The target is the cyclophilin TM1367-like domain-containing protein from a candidate division WOR-3 bacterium.

Target sequence: MPHPNAVAPQPRVDIRTVFSTIQTQLSTIRFNVGGVEFVGTLNSSSLTEKLLSLLPYETVGETWGMEVYFPVDLHVDDPGLVNEVKVGDIAYWPDGPDICLFFGRTPKSTNDAPVVASPVTVIGTFQFVPEDFDRIERRRNGILVNVGPAQ

Starting nanobody (VHH), numbered sequentially along the chain: QVQLQESGGGLVMTGGSLRLSCAVSGRTSLVFTVAWFRQAPGKEREFVSGMSFIFGSTYSADSVKDRFTISRDKTKNTVYLQMNSLKPEDTAVYYCAAGRIKGLEGVTEPDAWLYWGQGTQVTVSS

A model of the two together, with the target as the first chain:
Amino acid sequence: MPHPNAVAPQPRVDIRTVFSTIQTQLSTIRFNVGGVEFVGTLNSSSLTEKLLSLLPYETVGETWGMEVYFPVDLHVDDPGLVNEVKVGDIAYWPDGPDICLFFGRTPKSTNDAPVVASPVTVIGTFQFVPEDFDRIERRRNGILVNVGPAQ
Amino acid sequence: QVQLQESGGGLVMTGGSLRLSCAVSGRTSLVFTVAWFRQAPGKEREFVSGMSFIFGSTYSADSVKDRFTISRDKTKNTVYLQMNSLKPEDTAVYYCAAGRIKGLEGVTEPDAWLYWGQGTQVTVSS
């Protein structure tokens, strides 16, 4: 039984054909952050397509409270900025530019939710357990970060 | 890479003023924060004042916060340290440092900084 979607006085399409062509729409990304692996799911946008075209790469990140941030060679004009993020968000921060991973509170937070340093674009989410942040290896000169496509 | 070049040091009498400059060049997109450190003979390098380019905020060590002011000329990629009411204990080699530190948390440790200038001598005489 075909599921309803919010749609549609559209031409009839064989739904099995549509499903087979859609099955690769969600994009995933892998982060190794100081020896800990994380898998993220990216929103569909031109920004995230450009990000994926840069992979894989290696860089050095830092923390700001329970935010991990690391450089990205991604320069997007007018990326759609917001001031609110949630635990588990992946964001693009144009003031770096950096990718940001929000594990919890930042120094600007007044509760357990993260607060950004300046506006960001939320580009996806990643999964982690609370203990993962404490397992991230931190060296004197920063956190080694590898960013790649998921398998 | 990032290069830092200090200038403006010299000899000044107690109560005098100097303005130090730190010219930042190279891959300046790698620089979020600049700080001044100083090292007197036989002492450890110590934090003086720092500035976040992201927040526009500054932080100075208690011993200097009422006398020294850090500032930036973005068009010249230059950070300044205005030093007023100088005392003999301010005599040191002054270094600027640069890094990708988003705020000013933990910036007082020399080991937190990747790029350093060569230093400029400030001598405050009685």

All structures and binding effects described here were computed, and none was measured.

The first step was E105->S in the binder's CDR3, and predicted binding went down sharply. E105 had only grazed the target's W64 and P107, yet with the shorter, uncharged serine the binder could not be placed with confidence. Such light contacts did not explain so large a loss. The starting design remained the reference, the best design so far and the basis for the next change.

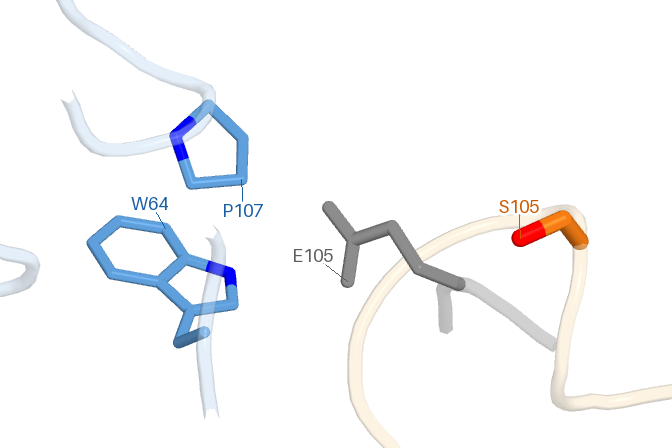
E105->S overlaid on the earlier pose, with the old side chain in gray, the new one in orange and target residues W64 and P107 in blue. In every panel, a dashed line is a polar contact in that particular model; the text counts only contacts that most of the models share.

With K102->D, also in CDR3, the binder was expected to bind far less tightly. K102 had rested against the target's W64, Y69 and W93, forming a salt bridge with E67 and a backbone hydrogen bond to Y69. The aspartate variant had no reliable pose and was dropped. A short acidic side chain would probably cover the aromatic rings poorly and repel E67.

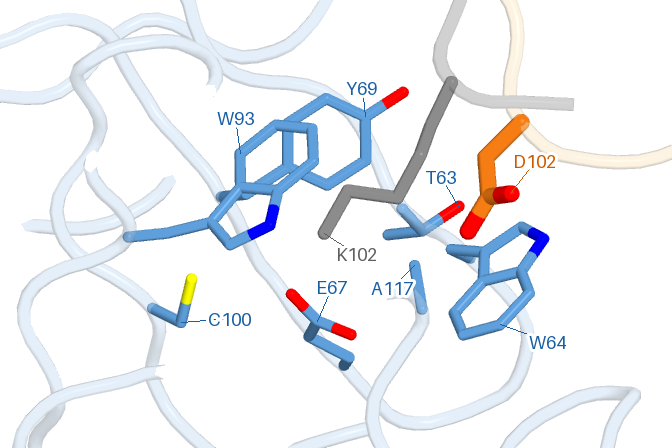
K102->D overlaid on the earlier pose, among target residues T63, W64, E67, Y69, W93, C100 and A117.

The K102->R variant's predicted affinity rose far above the reference. Arginine kept the packing against the target's W64, Y69 and W93 and the salt bridge with E67, and it also reached A117, although the backbone hydrogen bond to Y69 was not seen in this model. Elsewhere, the binder's F32 in CDR1 gained contact with Y69. Arginine's broad, flat guanidinium group can lie against aromatic rings while pairing with a carboxylate, which may explain why it suited this site better than lysine. This variant became the reference.

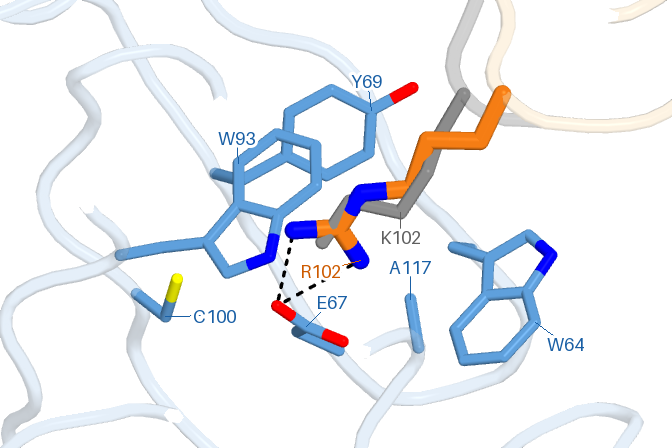
K102->R among target residues W64, E67, Y69, W93, C100 and A117.

After R100->E in CDR3, the modelled interaction lost much of its strength. The binder's R100 had formed a salt bridge with the target's D98, leaned on P71 and made a backbone hydrogen bond to Y69. With glutamate, no dependable arrangement of the complex emerged. Reversing the charge plausibly turned the attraction to D98 into repulsion, and the change was discarded.

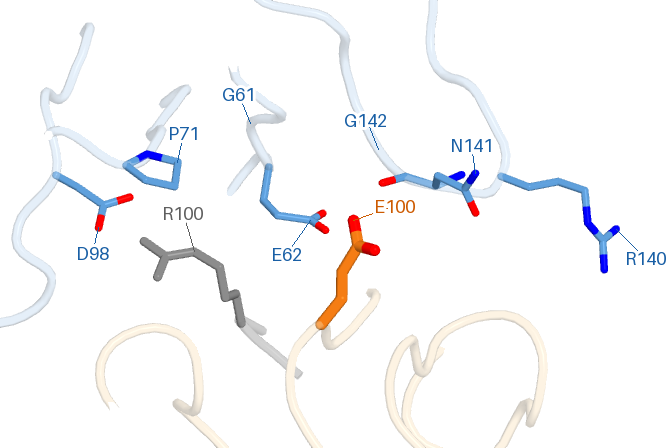
R100->E overlaid on the earlier pose, with target residues G61, E62, P71, D98, R140, N141 and G142.

The next step assessed L114->F in CDR3, and the variant was predicted to bind about as strongly as the reference. Leucine had only brushed the target's N141 in the reference, whereas phenylalanine settled against it. The fuller contact brought no evident benefit, perhaps because a polar loop residue offers little hydrophobic surface for a ring to bury. L114 stayed.

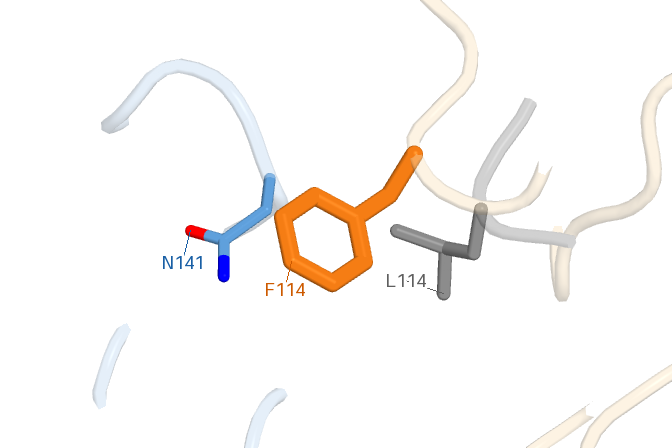
L114->F beside target residue N141.

For F55->A in CDR2, the computed verdict was a greatly impaired binder. F55 had lain against the target's W64 and A117, and without its ring the binder's position became uncertain. Alanine's methyl group probably could not fill the same space, which suggested that hydrophobic packing here was an important part of the interface. F55 was retained.

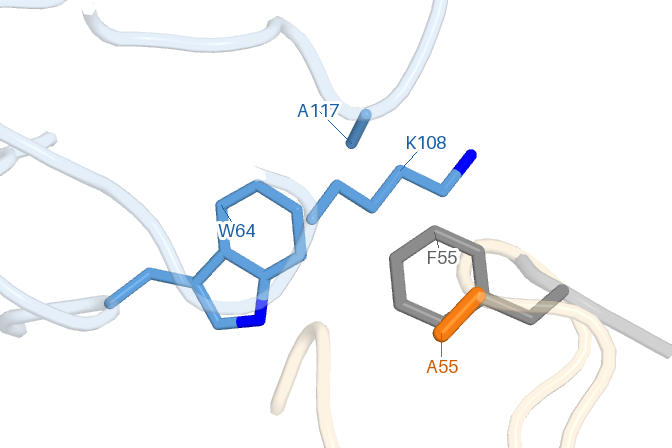
F55->A with target residues W64, K108 and A117.

The neighbouring CDR2 position was changed next, I54->M, and predicted binding went down. Both side chains packed against the target's W93, but the variant lost the contact between the binder's F32 and the target's Y69. Methionine is longer and more flexible than isoleucine, and it may have supported the surrounding packing less firmly. The reference kept I54.

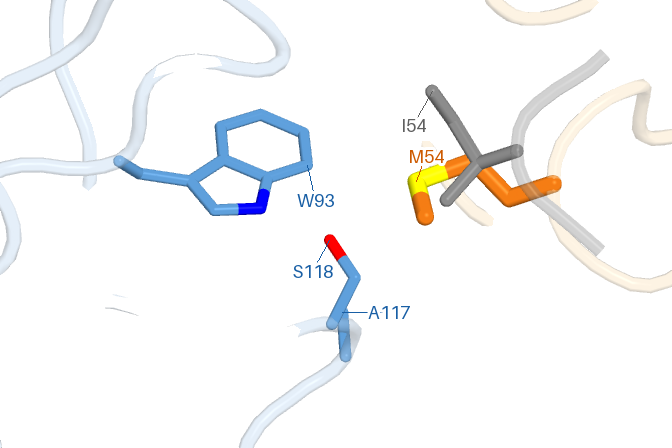
I54->M with target residues W93, A117 and S118.

With R100->L in CDR3, the binder was expected to hold the target much less tightly. Arginine's contacts with the target's Y69, P71 and D98 gave way to a complex with no trustworthy pose. Leucine could in principle pack against a proline, but it has no charge to offer D98. Taken with the glutamate result, this suggested that avoiding repulsion was not enough and that arginine's positive charge or reach mattered. R100 remained.

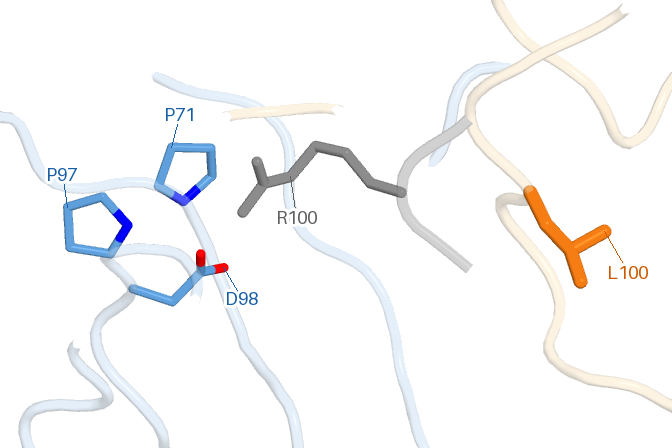
R100->L overlaid on the earlier pose, near target residues P71, P97 and D98.

The R102->Y variant's predicted affinity sank far below the reference. In CDR3, R102 had combined packing against the target's W64, Y69, W93 and A117 with a salt bridge to E67. Tyrosine might seem a natural partner for those rings, but the variant could not be positioned reliably and was set aside. Its rigid, neutral side chain could not replace the salt bridge and may also have fitted the space poorly.

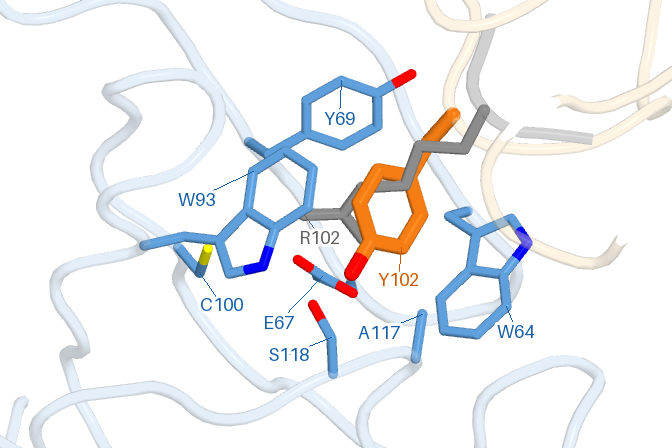
R102->Y among target residues W64, E67, Y69, W93, C100, A117 and S118.

The modelled interaction of the R102->T variant weakened greatly against the reference. Where arginine had spanned the target's aromatic cluster and paired with E67, threonine yielded no convincing binding mode. Short, branched and uncharged, it probably lacked both the reach to cover the rings and the means to balance the acid. The change was not carried forward.

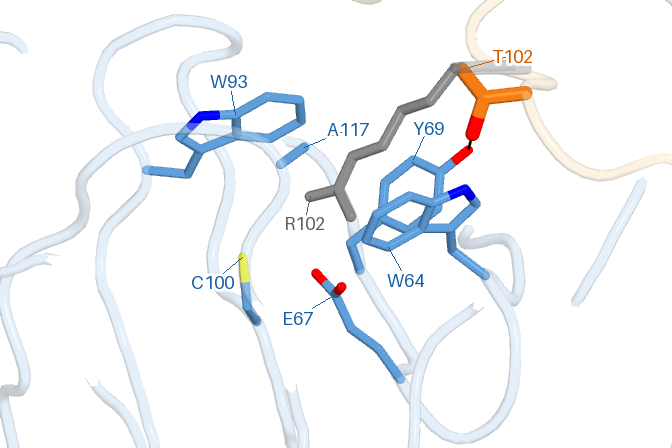
R102->T among target residues W64, E67, Y69, W93, C100 and A117.

When I101->P in CDR3 was assessed, the variant was predicted to bind far less strongly than the reference. I101 had made only glancing contact with the target's Y69, but proline left the binder without a well-defined placement. The cause may have lain in the main chain. Proline restricts backbone angles and lacks an amide hydrogen, so it could have distorted the stretch that presented the binder's R100 and R102. The reference was unchanged.

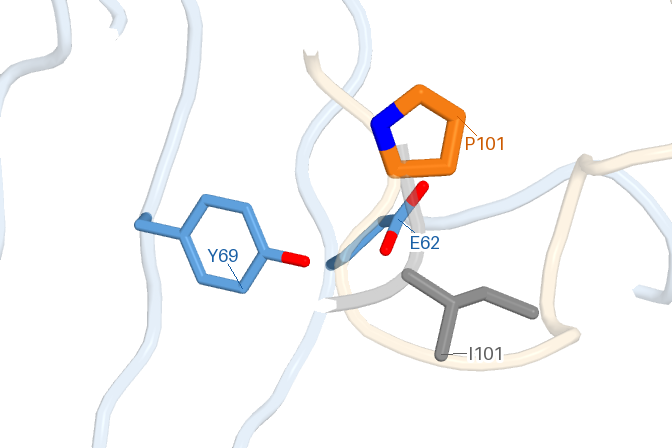
I101->P with target residues E62 and Y69.

The change R102->I in CDR3 gave a binder computed to be severely impaired. Isoleucine still packed against the target's W64, Y69 and W93, and it made a backbone hydrogen bond to Y69. However, the E67 salt bridge and the A117 contact disappeared, as did the packing of the binder's F32 against Y69. Hydrophobic contact with the rings was apparently insufficient without arginine's charge and length, and R102 was kept.

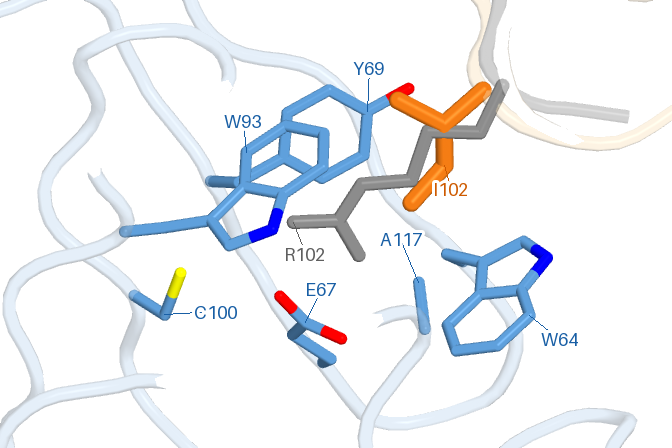
R102->I among target residues W64, E67, Y69, W93, C100 and A117.

Following I54->L in CDR2, predicted binding fell. Leucine rested against the target's W93 as isoleucine had, so the contacts did not account for the difference. Leucine and methionine both lack isoleucine's branch next to the backbone, and that shape may have been what this position preferred. Isoleucine stayed in place.

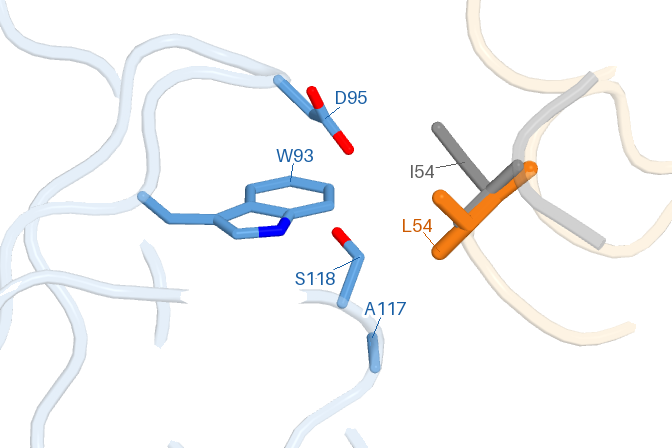
I54->L with target residues W93, D95, A117 and S118.

With I101->R in CDR3, the binder was expected to bind much more tightly. Isoleucine had scarcely met the target's Y69, whereas arginine formed a salt bridge with the target's E62, on a strand. The gain probably came from giving a little-used position a long, positive side chain that could reach a nearby acid. This variant became the reference, now carrying both K102->R and I101->R.

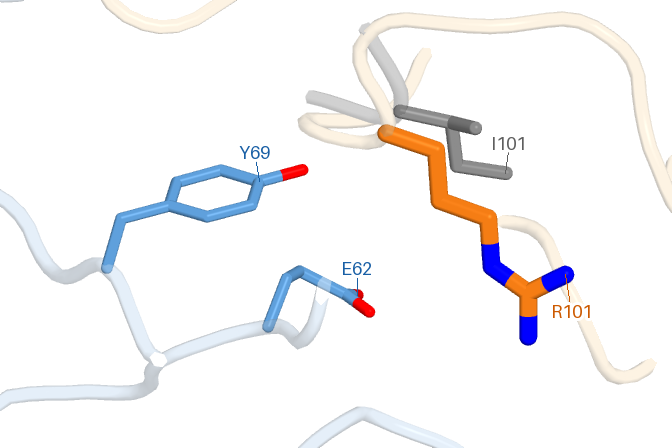
I101->R with target residues E62 and Y69.

For L30->I in CDR1, predicted affinity dropped below the reference. L30 had sat against the target's P71, but isoleucine made no consistent contact with the target. The two residues are equal in size and similarly hydrophobic, so shape was the likely cause: moving the branch toward the backbone may have drawn the side chain away from the proline ring. L30 was retained.

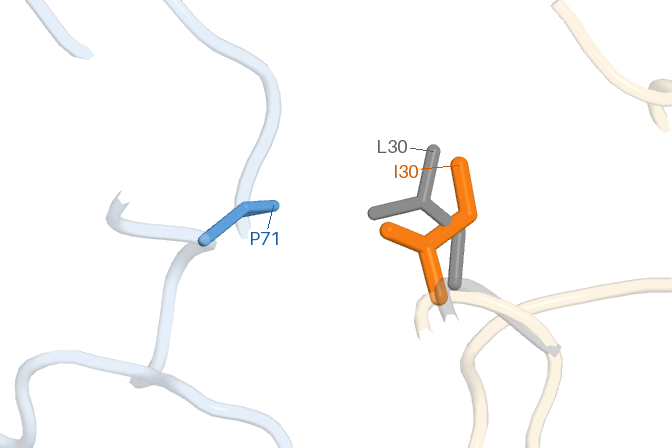
L30->I beside target residue P71.

After R102->Q in CDR3, the modelled interaction lost a great deal of strength. In the current reference, R102 lay against the target's W64, Y69, W93 and A117, paired with E67 and also made a backbone hydrogen bond to Y69. The glutamine variant's pose was unresolved, and it was not adopted. Glutamine is fairly long and can donate hydrogen bonds, but it is neutral, which again pointed to a need for positive charge here.

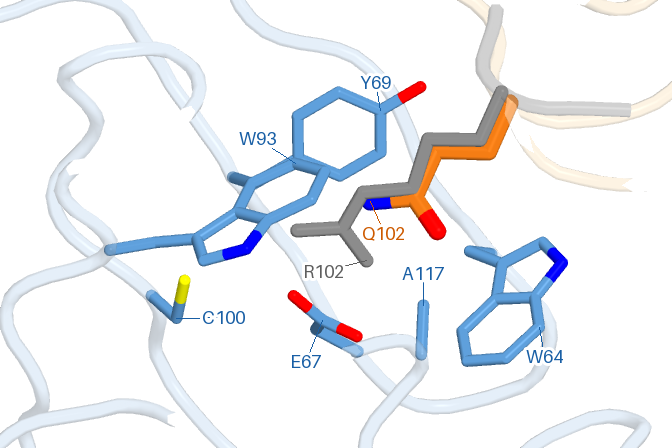
R102->Q among target residues W64, E67, Y69, W93, C100 and A117.

The best design overall carried I101->R and K102->R. It was predicted to bind far better than the starting nanobody, and its interface was modelled with confidence.

Final sequence: QVQLQESGGGLVMTGGSLRLSCAVSGRTSLVFTVAWFRQAPGKEREFVSGMSFIFGSTYSADSVKDRFTISRDKTKNTVYLQMNSLKPEDTAVYYCAAGRRRGLEGVTEPDAWLYWGQGTQVTVSS

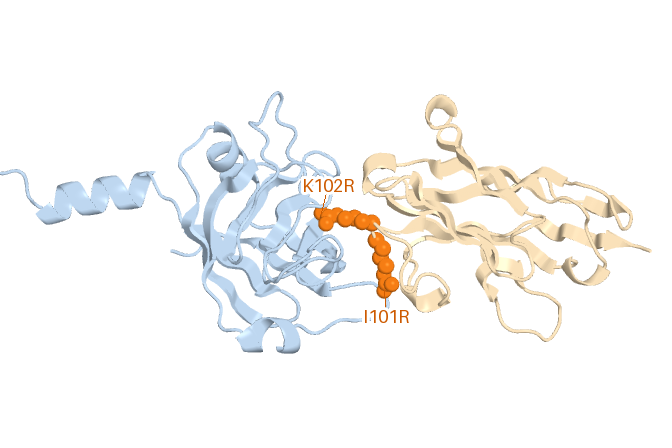
The whole final complex, with the target in pale blue, the binder in pale orange and the side chains changed by I101->R and K102->R as orange spheres.

Against this target, the predictions favored a run of arginines in CDR3, each paired with its own acid: binder R100 with target D98, R101 with E62, and R102 with E67. Position 102 appeared to need both length and positive charge, since it also lay against the target's W64, Y69 and W93. Arginine did far better there than lysine, and every neutral or acidic replacement tried did far worse than its reference.

Around these charges, the predictions favored hydrophobic side chains of particular shapes: leucine at binder position 30 against the target's P71, isoleucine at 54 against W93, and phenylalanine at 55 against W64, K108 and A117. The binder's F32 lay against the target's Y69, W93 and G96, and its D111 formed a salt bridge with the target's R140, but neither was varied, so their importance remained untested. Binder position 114 accepted leucine or phenylalanine about equally.

The predictions argued against removing the positive charge at binder position 100 or 102, placing proline at 101, trimming F55 to alanine, or treating similar hydrophobic residues as interchangeable at 30 and 54. They also favored keeping the binder's E105 over serine, even though it had little direct contact with the target.